# Mutating a helical minibinder against primosomal replication protein N

The binder covered a mostly helical surface of primosomal replication protein N from Pasteurellaceae, where a patch of phenylalanine, leucine, isoleucine and alanine lay beside a row of acidic and basic side chains. All structures and changes in binding described here were predicted by computation, not observed in experiments.

Target sequence: MKTFLDTIEQQFATFLPYSNYRVSVPEALFERSQGEIGEFVAELQETAKQLVQQRDSLYAELYAKRLILQFDALQKALDKLQAAHQDKPFQSSYRFARNIHQLPVEKRLMEYKKALRALNEKLSWLTEQSYQCNDETQRQNYIAQIQETEYRKQKCLQAIEALE

Starting binder, 79 residues: MSRGERERRREEEARMRRFVAEAARLAREAVRESPSPESLIERLAVWASVLDLAAEKGRLGADVLARQIREVIERIRRQ

Co-folded model of the target and the binder:
């Protein structure tokens, strides 16, 4: 009993550095479908406490299943957050060179590769924003930006291929 | 033990077997879906702990599955 709660709390601690980040989770498993990770960790902690308190195997099974599903959902949300590098607003200092055609071929290739990296970072960030957004208008804005960024990426790749 | 108690216990055992089978299926999905060994280990460690507790509250193969999950964790850590 004591060992279980101590053990599970250590595993929940991996979420704590991200407590103030917002994520989406299945509504059937939590009180709400969107919120801060810290709020969802509190729900995990409550479910774990309820499981320990159960003396009836039926209720123990229900809370055990709920805890497993809740933890899995929150871990998936954290994995997605970490993949998108969402610990800061997307900003890129890269600016496409206005006179890129005047550069030597080697320098032009380098600039296109920098641009490609920046475009990939923007796509990753935009994709995560579109999945986290519950407002349909704002979600469509992210989708439009994804399409534009994919087009720019395609043009960038064509330029690289022409120089290699 | 009364007839009702035997029937209730059999129903509980059947539900726990289904729960254990469901947990095993989710664990296999986690192996396929996890982006990193560390993320996978975290998910599996929680499941093993929960299954051990469920086994303490029931009489089923949840403890066997918990041991199997821990063996998987150890194999991942060695790689």
């Amino acid at each position: 009993m004591k060992t279980f709660l101590d053990t599970i709390e250590q595993q929940f601690a991996t979420f704590l550095p991200y407590s103030n980040y917002r994520v989406s989770v299945p509504e059937a498993l939590f009180e709400r479908s969107q919120g801060e990770i810290g709020e969802f960790v509190a729900e995990l902690q409550e479910t774990a406490k309820q499981l320990v308190q159960q003396r009836d195997s039926l209720y123990a099974e229900l809370y055990a299943k709920r805890l497993i599903l809740q933890f899995d959902a929150l871990q998936k949300a954290l994995d997605k957050l970490q993949a998108a590098h969402q610990d800061k607003p997307f900003q890129s200092s890269y600016r496409f060179a206005r006179n890129i055609h005047q550069l030597p071929v080697e320098k032009r290739l380098m600039e296109y590769k920098k641009a490609l990296r920046a475009l990939n970072e923007k796509l990753s960030w935009l994709t995560e924003q579109s999945y986290q957004c519950n407002d349909e208008t704002q979600r469509q804005n992210y989708i439009a930006q994804i399409q534009e960024t994919e087009y720019r990426k395609q043009k960038c790749l064509q330029a690289i291929e022409a120089l290699e | 033990m009364s007839r009702g108690e035997r029937e209730r216990r059999r129903e509980e055992e059947a539900r726990m077997r289904r729960f254990v089978a469901e947990a095993a299926r989710l664990a296999r999905e986690a192996v396929r879906e996890s982006p990193s060994p560390e993320s996978l280990i975290e998910r599996l460690a929680v499941w093993a702990s929960v299954l051990d507790l469920a086994a303490e509250k029931g009489r089923l193969g949840a403890d066997v599955l918990a041991r199997q999950i821990r063996e998987v964790i150890e194999r991942i850590r060695r790689q």

The binder's second helix laid Val46, Val50 and Leu53 along the nonpolar patch, while its first helix paired Arg15, Glu22 and Glu33 with target Glu61, Lys65 and Lys76. Each trial mutated the best design so far, called the parent, and was compared with it.

## Trial 1: M16Q/S49T

M16Q/S49T scored far above the start and became the parent. In the binder's second helix, Ser49 had touched only target Phe4. Thr49, larger by a methyl group, also reached Thr7 and Ile8 and hydrogen-bonded to Gln11. Binder Gln16 merely grazed target Glu61, where methionine had made no lasting contact. Threonine seemed the likelier contributor, but neither mutation was tried alone.

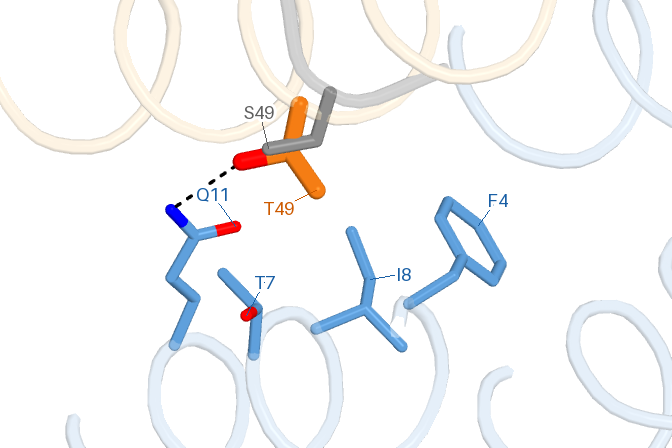
S49T beside target Phe4, Thr7, Ile8 and Gln11, with the old side chain gray, the new one orange and target residues blue. Dashes in these pictures mark polar contacts in a single prediction; a bond that most other predictions lack is treated as absent in the text.

## Trial 2: F19Y/E33R

F19Y/E33R was far inferior by the score and was discarded. In the parent's first helix, Phe19 rested against target Glu61 and Ala64, and Glu33 paired with target Lys76. The variant could not be placed reliably. Burying a hydroxyl or setting arginine against lysine could each have been costly.

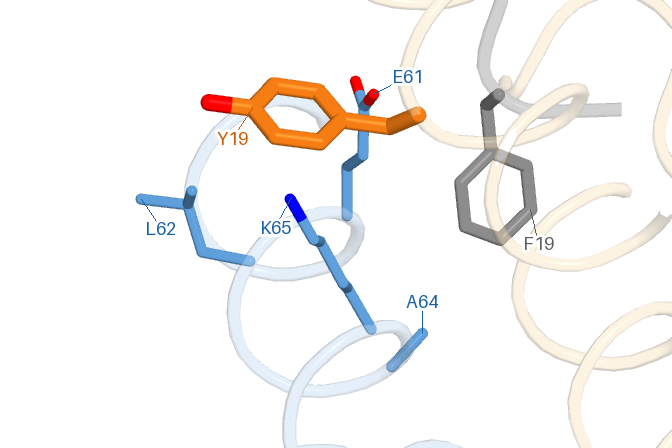
F19Y beside target Glu61, Leu62, Ala64 and Lys65.

## Trial 3: F19R

F19R was predicted to weaken binding greatly and was rejected. Again no dependable arrangement emerged. The binder's phenyl ring had covered target Ala64 and part of Glu61, a site that probably suited a flat nonpolar group better than a flexible charged one.

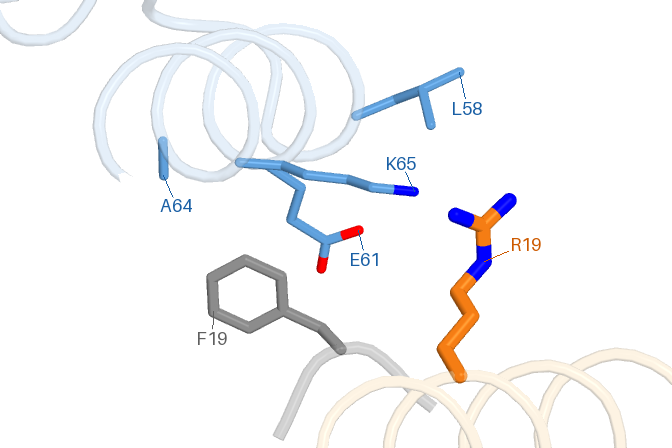
F19R, laid onto the parent's pose, beside target Leu58, Glu61, Ala64 and Lys65.

## Trial 4: V46S

V46S scored far below the parent and was dropped. Binder Val46 had nestled among target Ile8, Gln11 and Phe71. Serine hydrogen-bonded to Gln11 and still touched Phe71, but lost Ile8. Hydrogen bonding apparently could not repay the loss of nonpolar packing.

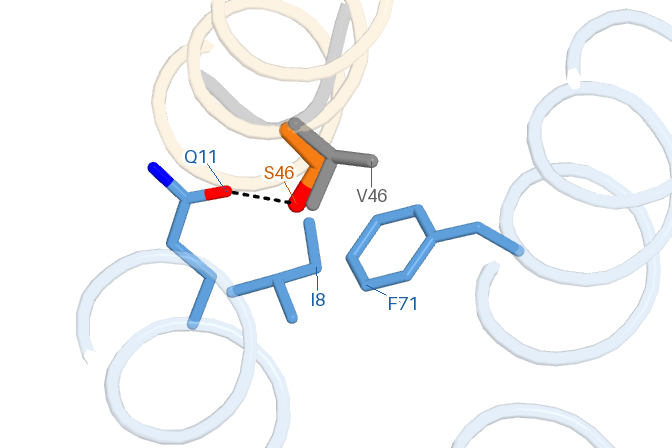
V46S beside target Ile8, Gln11 and Phe71.

## Trial 5: L26S

L26S was far inferior by the score, so the parent stayed. Binder Leu26 had only brushed target Leu69, and serine made no persistent contact. The salt bridge from binder Arg15 to target Glu61 also disappeared. The small direct loss hardly explained the outcome; leucine may also have stabilized the first helix.

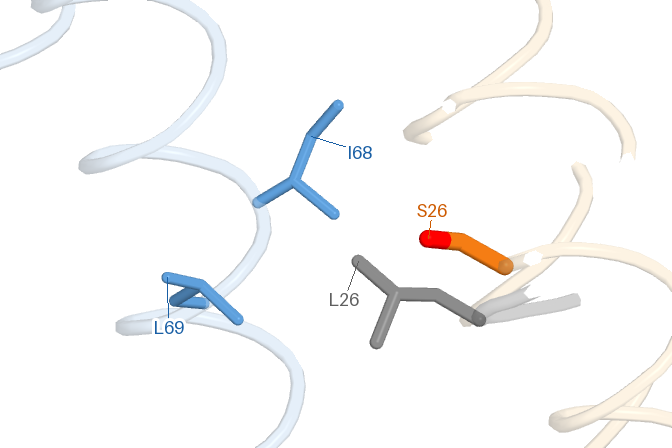
L26S beside target Ile68 and Leu69.

## Trial 6: A54L

A54L was predicted to strengthen binding and was carried forward. Late in the binder's second helix, alanine had made no stable contact, whereas leucine reached target Ala60 and Ala64. The longer side chain probably filled space above these small residues, although binder Phe19 lost its contact with target Ala64.

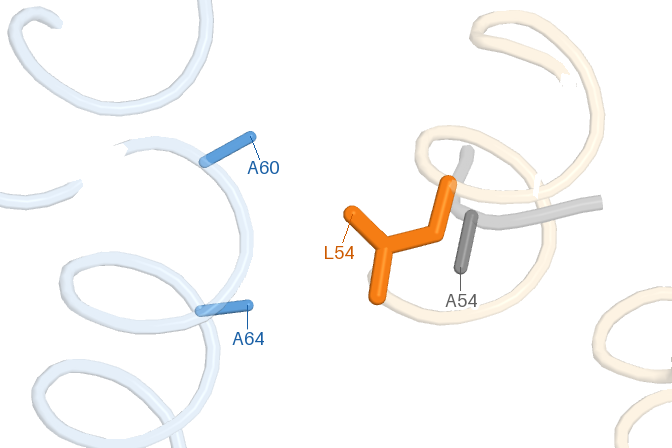
A54L beside target Ala60 and Ala64.

## Trial 7: R43M

R43M scored below the parent and was not kept. Methionine preserved the packing of binder Arg43 against target Phe71, Asp72 and Gln75 and removed a positive charge near Lys76. However, it gave up the salt bridge to Asp72 with no polar contact in exchange, which probably mattered more.

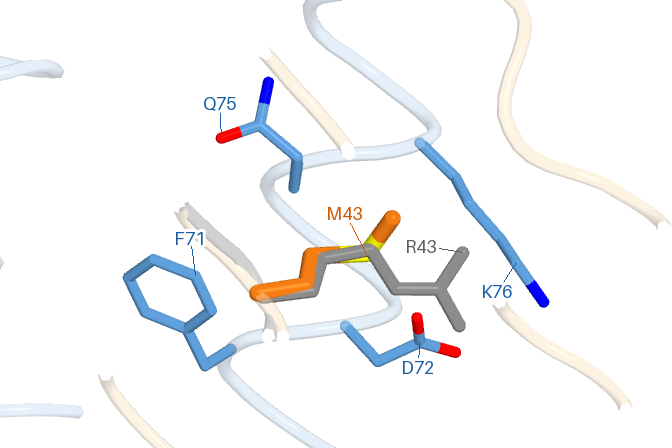
R43M beside target Phe71, Asp72, Gln75 and Lys76.

## Trial 8: E12Q/R43H

E12Q/R43H was predicted to weaken binding sharply and was discarded. Binder His43 replaced the salt bridge to target Asp72 with a hydrogen bond and no longer reached Gln75. Binder Gln12 lost a faint contact with target Ser57, and binder Val46 parted from target Ile8. The shorter, largely neutral histidine was a plausible cause, but it was not tested separately.

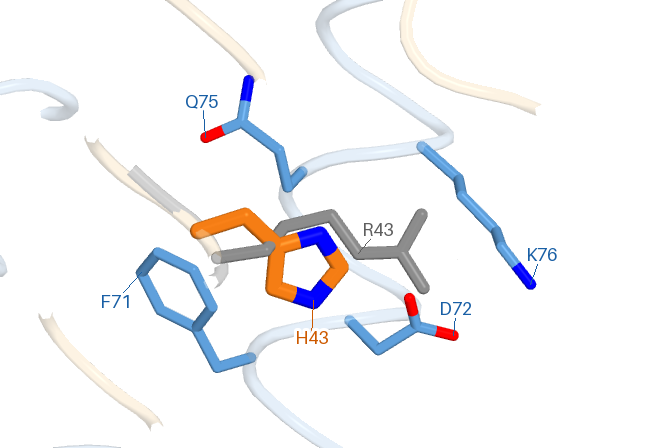
R43H beside target Phe71, Asp72, Gln75 and Lys76.

## Trial 9: W47K

W47K was far superior by the score and gave the next parent. Midway along the binder's second helix, Trp47 had lain against target Ile68 and hydrogen-bonded to Asp72. Lysine kept the Ile68 contact and formed a salt bridge with Asp72. Its hydrocarbon stem and charged tip seemed to suit this border between nonpolar and acidic surface. Binder Phe19, Glu22 and Leu26 also gained packing, perhaps because removing the bulky ring let the first helix settle closer.

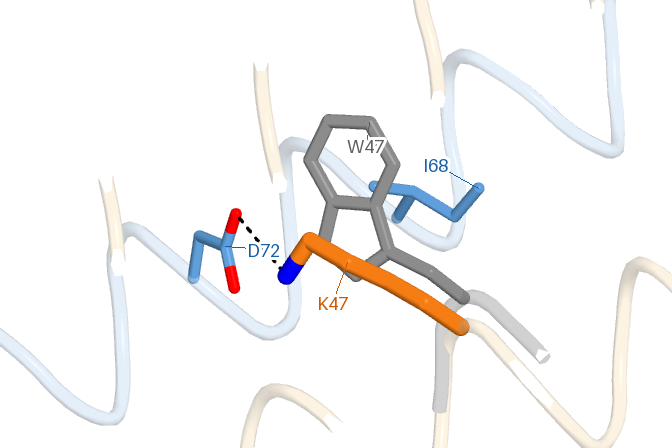
W47K beside target Ile68 and Asp72.

## Trial 10: E42H

E42H scored about level with the parent, which was retained. Like binder Glu42, histidine touched target Thr14 and Phe71. It added a hydrogen bond to Gln75 without evident benefit.

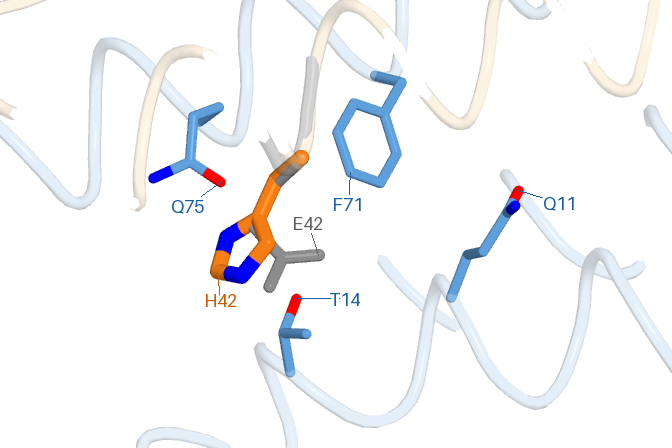
E42H beside target Gln11, Thr14, Phe71 and Gln75.

## Trial 11: E38G

E38G left predicted binding essentially unchanged and was not adopted. Neither residue held a contact with the target. Glycine often destabilizes helices, but may have been tolerated so near the beginning of the binder's second helix.

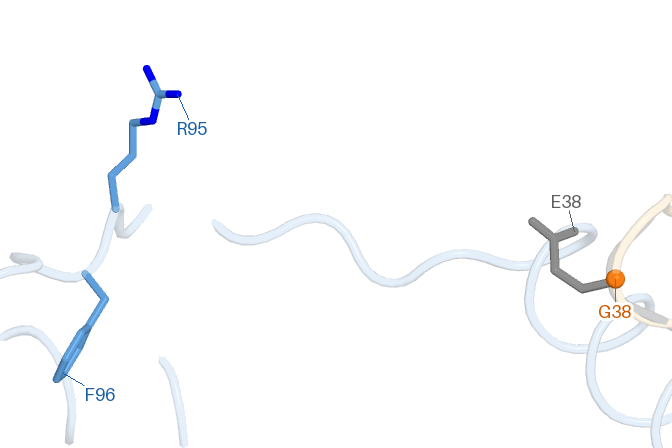
E38G with target Arg95 and Phe96.

## Trial 12: E12T

E12T was comparable to the parent by the score and was set aside. Replacing binder Glu12 removed a negative charge near target Glu61, and binder Arg15 regained contacts with target Leu58 and Glu61. These seemingly favorable changes brought no clear advantage.

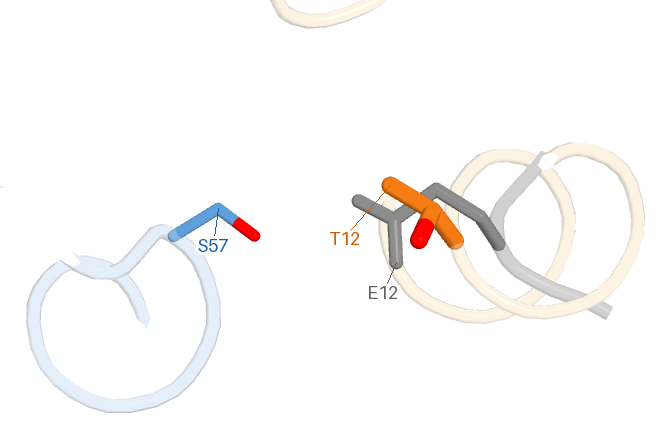
E12T beside target Ser57.

## Trial 13: F19D/L54R

F19D/L54R scored far below the parent and was rejected. Binder Phe19 had packed against target Glu61, Ala64 and Lys65, with binder Leu54 just reaching the same alanine. No reliable complex was obtained. Placing two charges around a nonpolar spot was probably unfavorable, though their separate costs remained unknown.

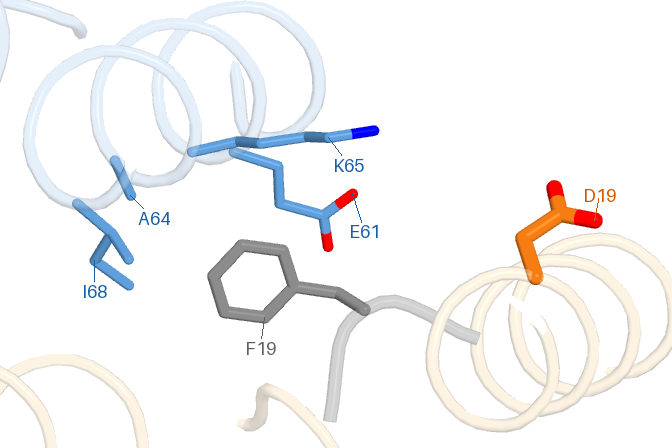
F19D, laid onto the parent's pose, beside target Glu61, Ala64, Lys65 and Ile68.

## Trial 14: E42R

E42R made little difference to predicted binding, and the parent stood. Binder Arg42 kept the contacts with target Thr14 and Phe71 and extended to Gln75. Since glutamate, histidine and arginine fared alike, charge appeared unimportant here.

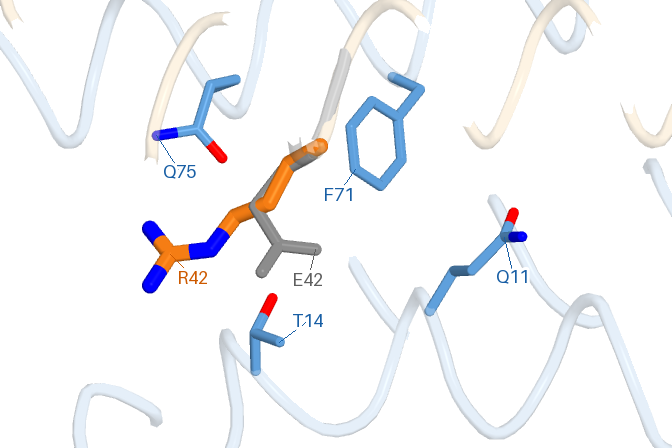
E42R beside target Gln11, Thr14, Phe71 and Gln75.

## Trial 15: R43Y/R59S

R43Y/R59S roughly matched the parent's score and was not carried forward. Binder Tyr43 lost the salt bridge to target Asp72 but hydrogen-bonded to Asp79 and the Lys76 backbone. In the binder's loop, Ser59 gave up a salt bridge to target Glu61, which paired with binder Arg15 instead. Gains and losses may have cancelled, either within each position or between the two.

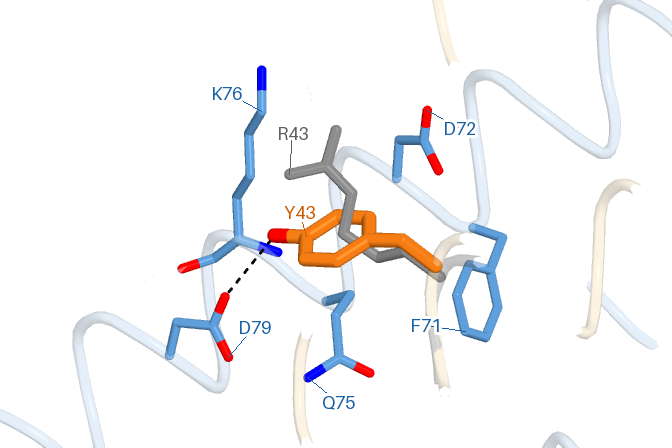
R43Y beside target Phe71, Asp72, Gln75, Lys76 and Asp79.

## Trial 16: R77A

R77A was about neutral by the score and was not kept. The position lay in the binder's third helix, where neither side chain engaged the target.

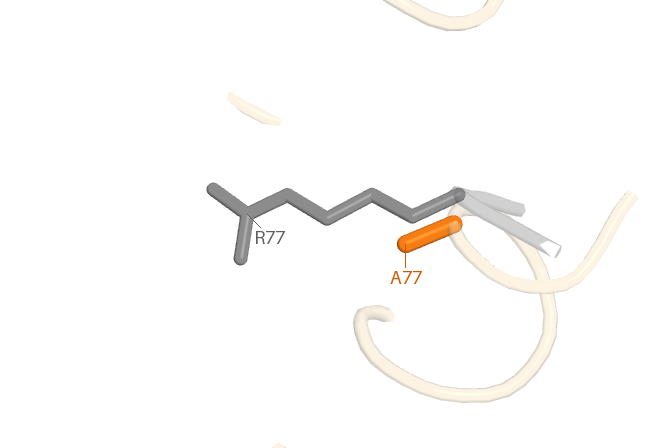
R77A, with no target residue near enough to be drawn.

## Trial 17: R59V

R59V was superior by the score and was kept. In the loop after the binder's second helix, Arg59 had touched target Ser57 and formed a salt bridge with Glu61. Valine simply rested against Glu61, while binder Arg15 took over the bridge, hydrogen-bonded to target Ser57 and packed against Leu58. Relief of competition between the arginines may have helped, but similar Arg15 contacts had appeared in neutral variants, so valine's own packing may also have mattered.

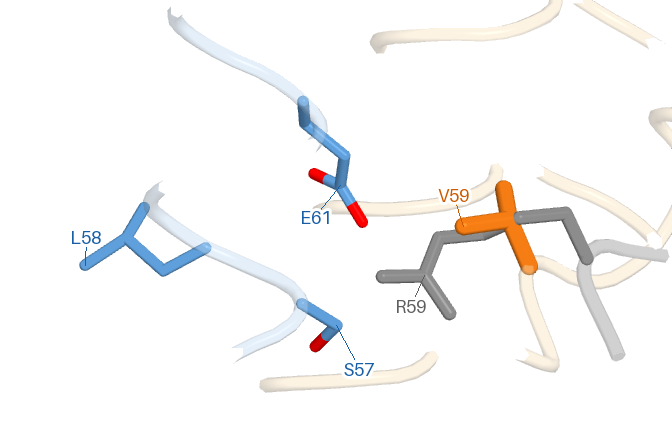
R59V beside target Ser57, Leu58 and Glu61.

## M16Q/W47K/S49T/A54L/R59V and what the target favored

The best design combined these five mutations, scored far above the start and had a confidently predicted interface.

Final sequence: MSRGERERRREEEARQRRFVAEAARLAREAVRESPSPESLIERLAVKATVLDLLAEKGVLGADVLARQIREVIERIRRQ

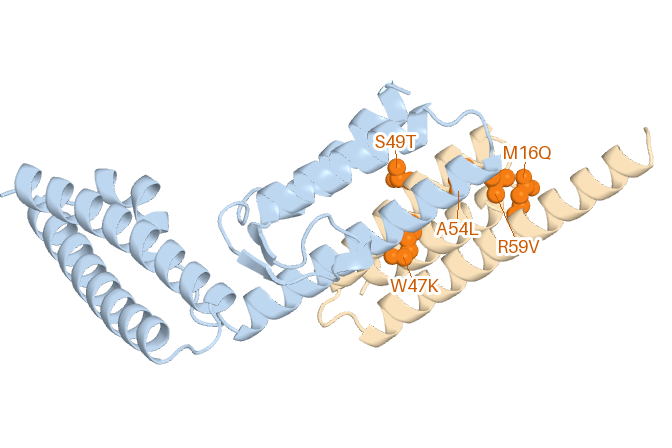
The whole final complex, with the target pale blue, the binder pale orange and side chains that differ from the start as orange spheres.

The predictions favored a nonpolar center, with binder Val46, Val50 and Leu53 covering the patch around target Phe4, Ile8 and Phe71, and binder Phe19 and Leu54 meeting at target Ala64. Leucine at binder position 26 was preferred to serine, and the compact, hydrogen-bonding Thr49 was favored, at least together with Gln16.

Along the charged edge, they favored complementary partners: binder Lys47 and Arg43 for target Asp72, and binder Arg15, Glu22 and Glu33 for target Glu61, Lys65 and Lys76. Slender lysine outscored tryptophan at binder position 47, and valine outscored arginine at 59, while positions 12, 38, 42 and 77 tolerated the single mutations tried.

The predictions argued against charge at binder position 19, small polar residues at 26 or 46, and removing the salt bridge at 43 without compensation. An extra hydrogen bond or salt bridge did not by itself ensure stronger predicted binding.